Student: This site sets a chemical problem. Two neighbouring phenylalanines invite greasy, aromatic contacts, yet acids, a histidine, a lysine and several asparagines crowd around them. What should a nanobody offer such a mixed surface? The target is C-type lectin domain-containing protein from Patiria miniata, and these are the two chains.
Target: MRFFLKLILISAWLGIIPQSSQVNALCSTPYCPPPWLAFQGHCYQWVDKQMSWMDAERHCQMLSHPGKMVHLASIHSEEEDEFISDYVKEASGNPSNPPGYWMGYNDHQQENTFTWTDGSDSAYDNWQPREPNDSNGEDCVERHQFFNKWNDLDCSNKLTFVCKM
Starting nanobody: QVQLVESGGGLVQAGGSLRLSCAASGFTFPINYMAWYRQAPGKEREWVAAILTKNGDTKYADSVKGRFTISRDNAKNTVYLQMNSLKPEDTAVYYCYVFALLYYWGQGTQVTVSA

Predicted complex (target, then binder):
Amino acid sequence: MRFFLKLILISAWLGIIPQSSQVNALCSTPYCPPPWLAFQGHCYQWVDKQMSWMDAERHCQMLSHPGKMVHLASIHSEEEDEFISDYVKEASGNPSNPPGYWMGYNDHQQENTFTWTDGSDSAYDNWQPREPNDSNGEDCVERHQFFNKWNDLDCSNKLTFVCKM
Amino acid sequence: QVQLVESGGGLVQAGGSLRLSCAASGFTFPINYMAWYRQAPGKEREWVAAILTKNGDTKYADSVKGRFTISRDNAKNTVYLQMNSLKPEDTAVYYCYVFALLYYWGQGTQVTVSA
Repeated sequence: MRFFLKLILISAWLGIIPQSSQVNALCSTPYCPPPWLAFQGHCYQWVDKQMSWMDAERHCQMLSHPGKMVHLASIHSEEEDEFISDYVKEASGNPSNPPGYWMGYNDHQQENTFTWTDGSDSAYDNWQPREPNDSNGEDCVERHQFFNKWNDLDCSNKLTFVCKM
Repeated sequence: QVQLVESGGGLVQAGGSLRLSCAASGFTFPINYMAWYRQAPGKEREWVAAILTKNGDTKYADSVKGRFTISRDNAKNTVYLQMNSLKPEDTAVYYCYVFALLYYWGQGTQVTVSA
């Protein structure tokens, strides 16, 4: 009985503690649980339901865990933008005509100043020529079904969307 | 009630022209995109052309570039497809497509191009 307790304590002191922590770290850093898809340290999920932008953002936030906030996807590079577009193309089963989808870019806090719902900042954009184009009401950003570039839309339109963790 | 009514299909000889129309009515939300798709017998439905109603930007499938022109009548909620230099491989049912709050499809109009 005493000999077993000393061996357990020695193992813990030698840094063999805790295998459960290593497994949790592996699950939290490079691994995305199904149905999430991994890219460059983030996890992504396309949601094949047409929702308004506000409902889509709320849906993504409801997927959050402690320490793992989920929002509509922010897009910070051409590589990320192409990854998400290719993912939606494949997941939808429509490789020649993928659906349009919402992203987290919007001007709700200040008209004509677009920000990401996850609070991130980036110099990258991929606007359709002559976009964003001021329209009546609040504007939200989609990846176009046909033009495959960013377009501002009335936020009440219902699109599929991508969550990012 | 939303309706999309296609017209202008028919039989034409290769090298000929047709003009398709799609009249959109009953929409209570702004129309964001209008487009044409087609489906040949035994093939999947494919996109042909699209127009963004906000600024008039157009895009075409590679197979129709330079032969087809999509346009819109701003006053009538009507989209057109001018089809020139028609080929037998253009034979298909052509469908109108509209995005306004949700996606909407027309019933289709037959285009047949004889050799």

Tutor: Let's take one design at a time, each compared with the best so far, the baseline. Nobody has measured binding here; structures and effects alike come from a structure prediction model. Numbers simply count along each chain, so they aren't standard antibody numbering.

Student: The first design has three mutations: phenylalanine 29 to arginine and tyrosine 33 to glutamate in CDR1, and leucine 101 to isoleucine in CDR3. How does it do?

Tutor: The modelled interaction gets much weaker, so the baseline stays. Binder Tyr33 had packed on target His144 and Phe146, Leu101 had hydrogen-bonded through its backbone to Asn157 and Lys158, and Phe29 had only grazed Ser156. With the mutations, the model can't settle on a reliable placement. Glutamate brings charge where an aromatic ring lay against Phe146, which may hurt, but the three changes can't be separated.

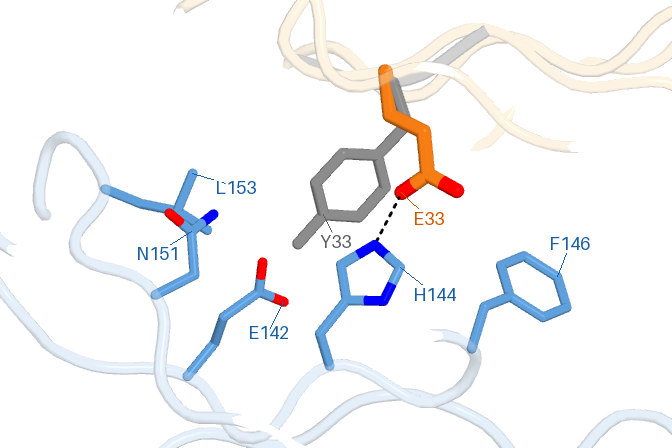
Tyrosine 33 to glutamate, with the old side chain in gray, the new one in orange and target residues, including Glu142, His144 and Phe146, in blue. Dashes in these pictures mark polar contacts in a single prediction; the description keeps to bonds found in a majority of the models.

Student: Next, lysine 54 to asparagine and aspartate 57 to isoleucine in CDR2, with leucine 102 to histidine in CDR3?

Tutor: It underperforms in silico by a wide margin, and none of the three is kept. Lys54 had formed salt bridges with target Glu131 and Asp152 and hydrogen bonds around Asn151. Asp57 had paired with Arg130, and Leu102 had packed on Lys158. No dependable arrangement replaces these. Asparagine has no positive charge to offer the two acids, a likely part of the loss.

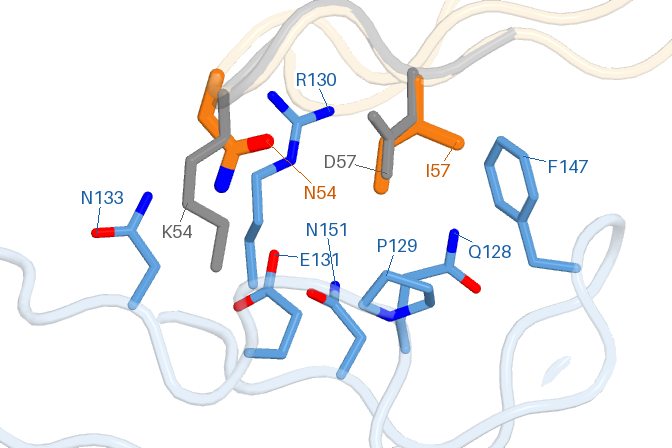
Lysine 54 to asparagine and aspartate 57 to isoleucine, laid onto the earlier design's pose, near target Arg130, Glu131 and Asn151.

Student: What about threonine 58 to histidine and lysine 59 to leucine in CDR2, plus alanine 100 to serine in CDR3?

Tutor: This one is weaker in the model, though the drop is less severe; the baseline holds. Lys59 had packed on target Phe147, and its side chain had hydrogen-bonded to the backbone of Phe146. Thr58 and Ala100 had made only marginal contact, with Phe147 and Asn157. The new interface isn't predicted with confidence. Leucine can't make that hydrogen bond, which may contribute.

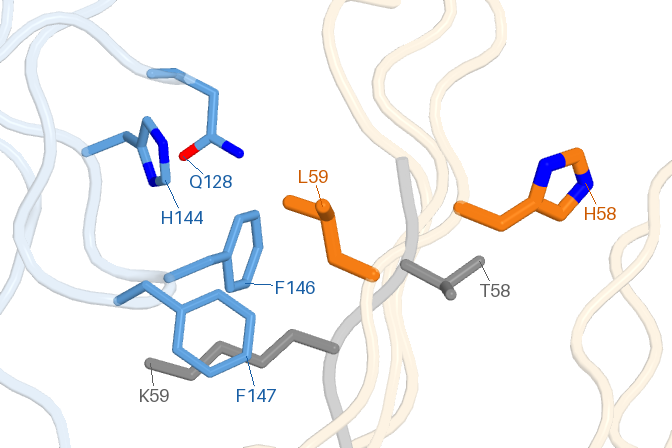
Lysine 59 to leucine and threonine 58 to histidine, near target His144, Phe146 and Phe147.

Student: Now tyrosine 33 to phenylalanine in CDR1, leucine 52 to isoleucine in CDR2 and tyrosine 103 to serine in CDR3?

Tutor: A large predicted loss, so all three are dropped. Tyr33 had packed on target His144 and Phe146, Leu52 on His144 and Phe147, and Tyr103 on Gln50 and Leu159. The variant's contacts can't be read reliably. Two of the swaps are conservative, and the old contacts don't show which change does the damage.

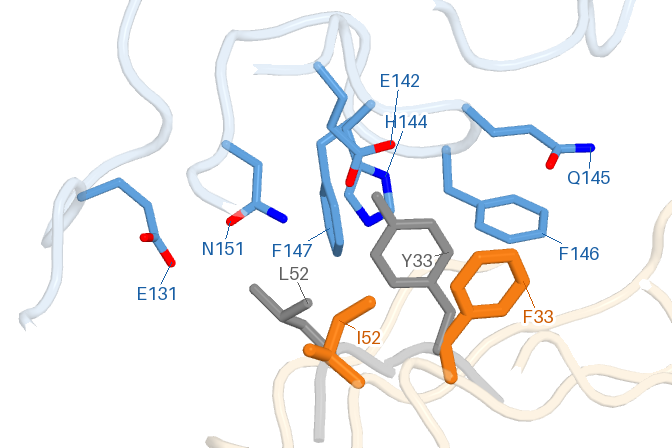
Tyrosine 33 to phenylalanine and leucine 52 to isoleucine, near target His144, Phe146 and Phe147.

Student: Then a single mutation, tyrosine 33 to aspartate?

Tutor: Far weaker in the model, and since nothing else changes, the loss belongs to this mutation in this baseline. The tyrosine's packing on target His144 and Phe146 is gone, with no trustworthy pose in its place. Aspartate is small and charged, so it can't supply the lost ring; that is probably part of the reason.

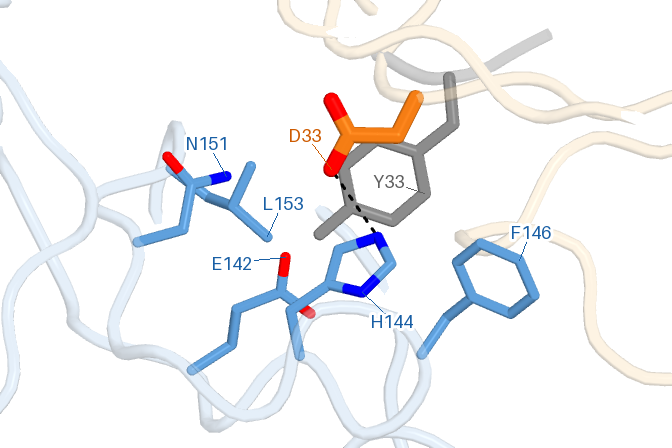
Tyrosine 33 to aspartate, near target Glu142, His144 and Phe146.

Student: And alanine 100 to isoleucine, alone in CDR3?

Tutor: Another steep predicted drop, and the alanine stays. Ala100 had only skimmed target Asn157, so lost contacts explain little. Isoleucine is much bulkier, and crowding is a plausible inference, but without a reliable pose it can't be confirmed.

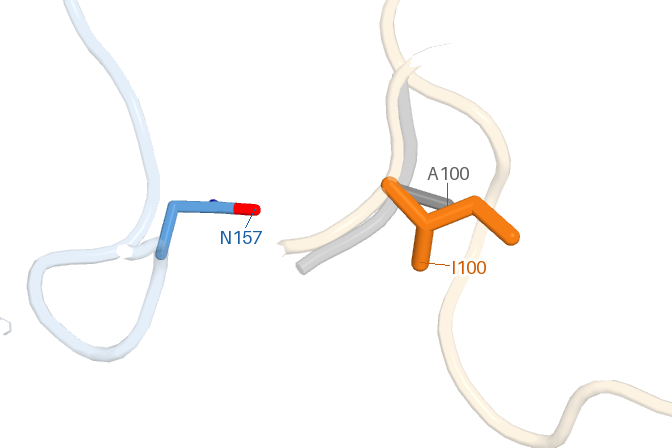
Alanine 100 to isoleucine, laid onto the earlier design's pose, beside target Asn157.

Student: How about leucine 52 to threonine, alone in CDR2?

Tutor: It outperforms the baseline in silico, a clear gain, so Thr52 is carried forward. Leu52 had packed on both target His144 and Phe147; Thr52 packs only on Phe147. Fewer contacts don't explain a stronger prediction. Perhaps a smaller, more polar side chain suits this mixed spot, but that is only a suggestion.

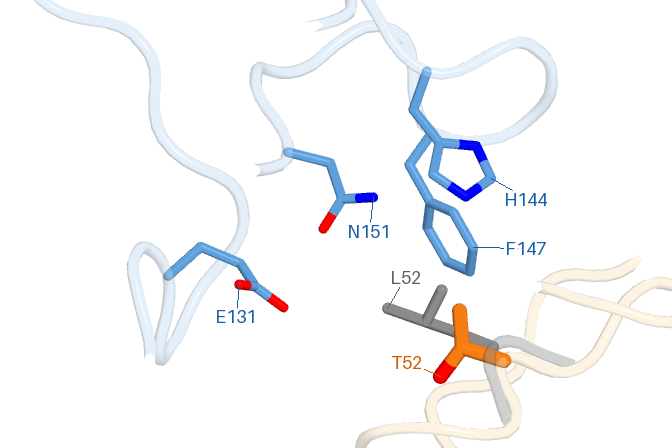
Leucine 52 to threonine, near target His144 and Phe147.

Student: With Thr52 in the baseline, what does lysine 54 to tyrosine do by itself?

Tutor: The modelled interaction becomes much weaker, and Lys54 is retained. That lysine had bridged target Glu131 and Asp152, hydrogen-bonded to Asn133, Asn151 and the backbone of Asp152, and packed on Asn133. Tyrosine leaves the model without a firm pose. It can hydrogen-bond, but it has no positive charge for the two acids, the likeliest reason for the loss.

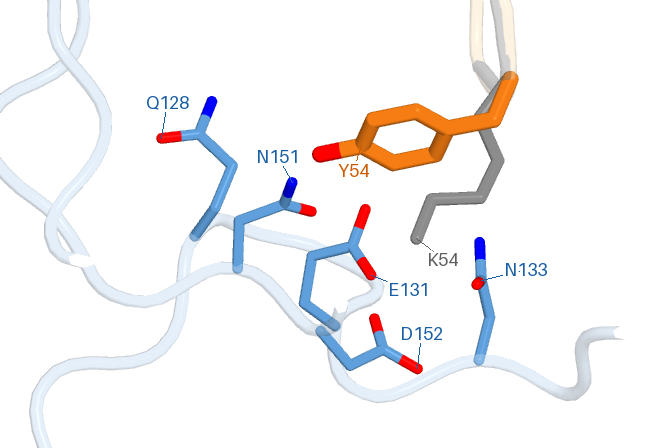
Lysine 54 to tyrosine, laid onto the earlier design's pose, near target Glu131, Asn133 and Asp152.

Student: Next come phenylalanine 29 to arginine, tyrosine 33 to aspartate and tyrosine 103 to serine, together on the Thr52 baseline?

Tutor: The predicted improvement is large, and all three mutations join the baseline. Arg29 forms a salt bridge with target Asp154 and a hydrogen bond to Ser156, where Phe29 had hardly touched the surface. Asp33 hydrogen-bonds to His144 and still packs on Phe146, though it sits near the like-charged Glu142. Ser103 barely reaches Gln50, and binder Tyr37 loses its hydrogen bond to Gln145. Arginine's new charge pairing probably helps.

Student: But aspartate 33 did badly alone!

Tutor: It did, on the starting sequence. Here it arrives with two partners and Thr52 already present, and nothing isolates which of them makes the difference.

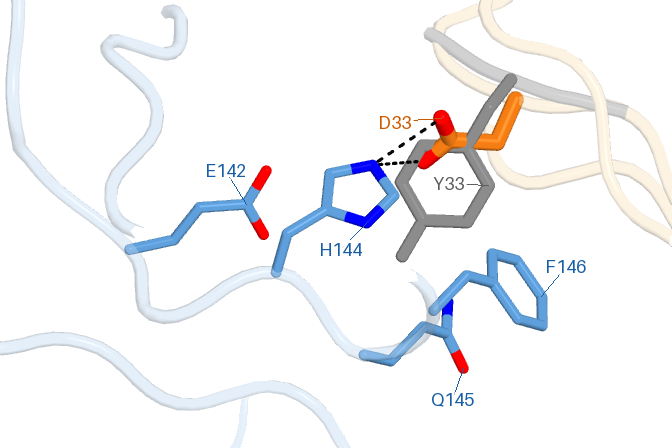
Tyrosine 33 to aspartate in its new setting, near target Glu142, His144 and Phe146.

Student: From there, aspartate 33 to glutamine, threonine 52 to valine and leucine 102 to tyrosine?

Tutor: This underperforms badly in silico, so Asp33, Thr52 and Leu102 remain. Yet the direct contacts look similar: Gln33 keeps the hydrogen bond to target His144 and the packing on Phe146, without the like charge near Glu142. Val52 still packs on Phe147, and Tyr102 on Lys158. Binder Tyr37 even regains its hydrogen bond to Gln145. What disappears is binder Asn55's hydrogen bonding to Glu131 and Asn133, which may matter, but the contacts don't fully account for so large a drop.

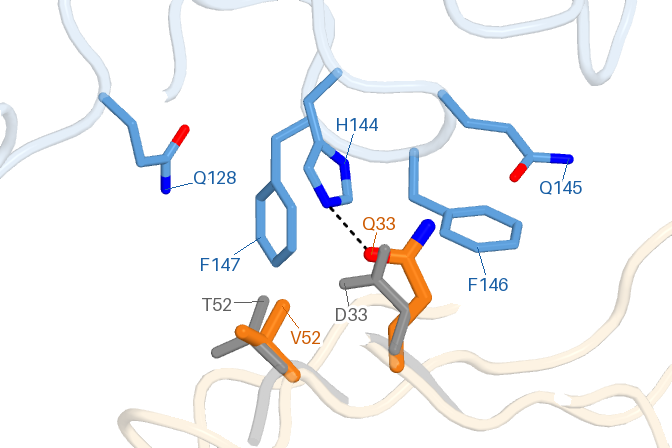
Aspartate 33 to glutamine and threonine 52 to valine, near target His144, Phe146 and Phe147.

Student: What if aspartate 33 goes back to tyrosine, with tyrosine 97 to methionine and phenylalanine 99 to proline in CDR3?

Tutor: Much weaker again in the model, and the baseline is unchanged. Tyr97 had hydrogen-bonded to target Gln145 and packed on Phe146, while Phe99 had packed on Leu153, Asn157 and Leu159. No convincing pose survives. Losing two aromatic rings from CDR3 may well contribute, although the change at 33 came along too.

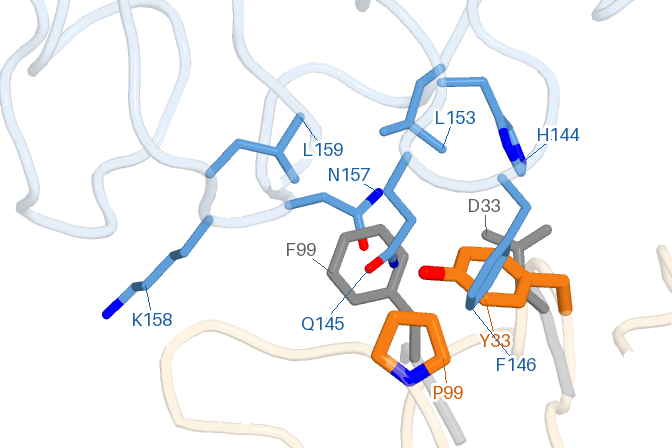
Aspartate 33 to tyrosine and phenylalanine 99 to proline, laid onto the earlier design's pose, near target Phe146, Leu153 and Leu159.

Student: Now a CDR3 trio: leucine 101 to glycine, leucine 102 to aspartate and serine 103 to arginine?

Tutor: It outperforms the baseline in silico, a clear step up, and all three are carried forward. Gly101 keeps the backbone hydrogen bonds to target Asn157 and Lys158, which need no particular side chain. Asp102 replaces packing on Lys158 with a salt bridge, a likely contributor. Arg103 still only brushes Gln50. Elsewhere, binder Tyr37 hydrogen-bonds to Gln145 again, and Asp33 is no longer close to Glu142.

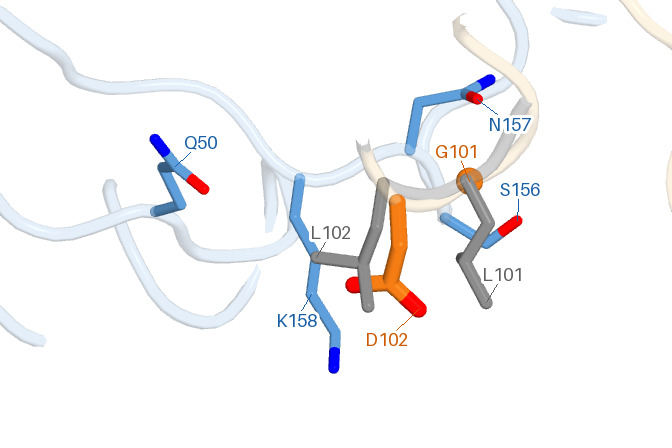
Leucine 101 to glycine and leucine 102 to aspartate, near target Asn157 and Lys158.

Student: And glycine 101 to alanine, on its own?

Tutor: The prediction is essentially level, so the baseline keeps glycine. Ala101 makes the same backbone hydrogen bonds to target Asn157 and Lys158. One extra methyl group apparently changes little here.

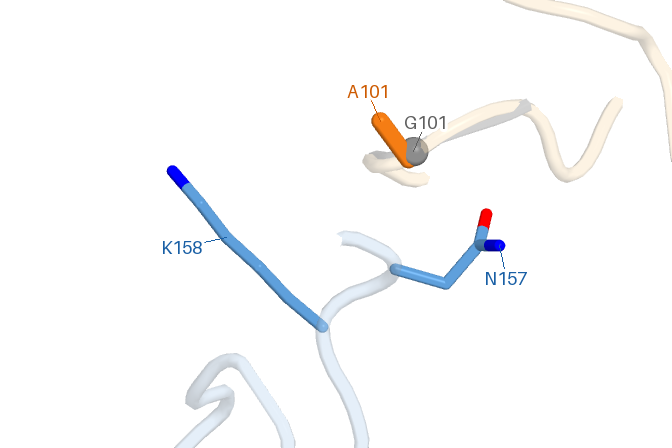
Glycine 101 to alanine, beside target Asn157 and Lys158.

Student: Back in CDR2, threonine 52 to tyrosine, lysine 54 to tyrosine and threonine 58 to methionine?

Tutor: A severe predicted loss, and none is adopted. Thr52 had packed on target Phe147, Lys54 had held Glu131 and Asp152, and Thr58 had made slight contact with Phe147. The model finds no secure replacement. Tyrosine 54 was also harmful alone in an earlier baseline, so losing the lysine's charge is a fair suspect; the other two remain untested separately.

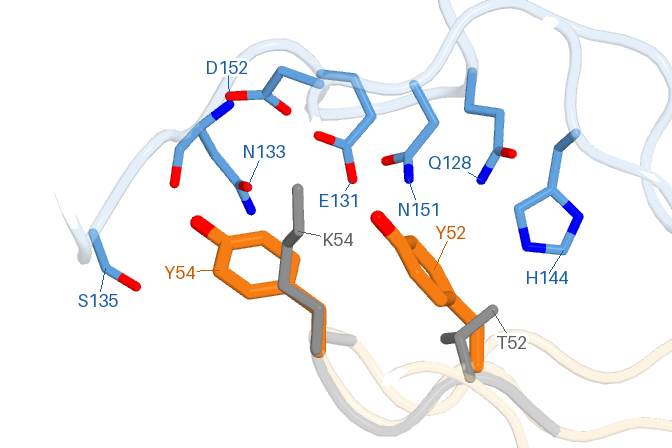
Lysine 54 to tyrosine and threonine 52 to tyrosine, laid onto the earlier design's pose, near target Glu131, His144 and Asp152.

Student: Then lysine 54 to arginine, glycine 101 to serine and aspartate 102 to serine?

Tutor: The modelled interaction is plainly weaker, so the baseline stands. Arg54 keeps the salt bridges to target Glu131 and Asp152 and the hydrogen bonds, losing only some packing on Glu131. Ser101 preserves the backbone hydrogen bonds. Ser102, however, gives up the salt bridge with Lys158 and scarcely touches it. That lost charge pairing is the clearest candidate, though not an isolated cause.

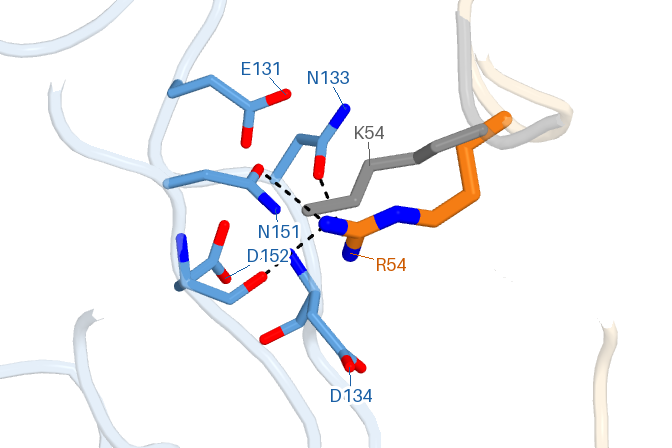
Lysine 54 to arginine, near target Glu131, Asn133 and Asp152.

Student: So which design comes out on top?

Tutor: The one carrying Arg29, Asp33, Thr52, Gly101, Asp102 and Arg103, predicted to bind far more strongly than the starting nanobody.
Final nanobody: QVQLVESGGGLVQAGGSLRLSCAASGFTRPINDMAWYRQAPGKEREWVAAITTKNGDTKYADSVKGRFTISRDNAKNTVYLQMNSLKPEDTAVYYCYVFAGDRYWGQGTQVTVSA

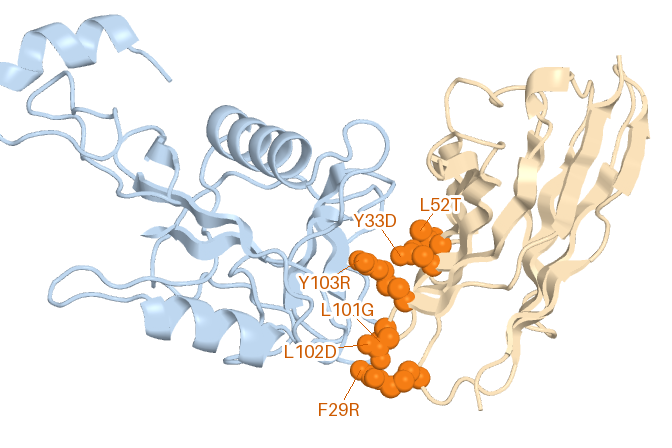
The whole final complex, with the target in pale blue, the binder in pale orange and the side chains that differ from the start as orange spheres.

Student: What, then, does this target want from a binder?

Tutor: The predictions favor aromatic packing with well-placed charges around it. Binder Tyr37, Trp47 and Tyr97 gather at target Phe146, while Phe99 packs by Leu153 and Leu159; keep those rings, remembering that 97 and 99 were changed only together. Position 54 needs a positive charge for Glu131 and Asp152. Lysine is the safe choice, tyrosine fails even alone, and arginine keeps the contacts but was never tested by itself.

At 102, an acid suits Lys158. At 101, the backbone does the work, so glycine or alanine serves equally well. Position 100 should stay small: isoleucine is costly there. At 52, threonine beats leucine, while isoleucine, valine and tyrosine appear only in losing combinations. Arginine at 29 can reach Ser156, but its benefit isn't isolated. Position 33 depends on its surroundings: aspartate fails in the starting sequence yet belongs to the best design, so judge it together with its neighbours.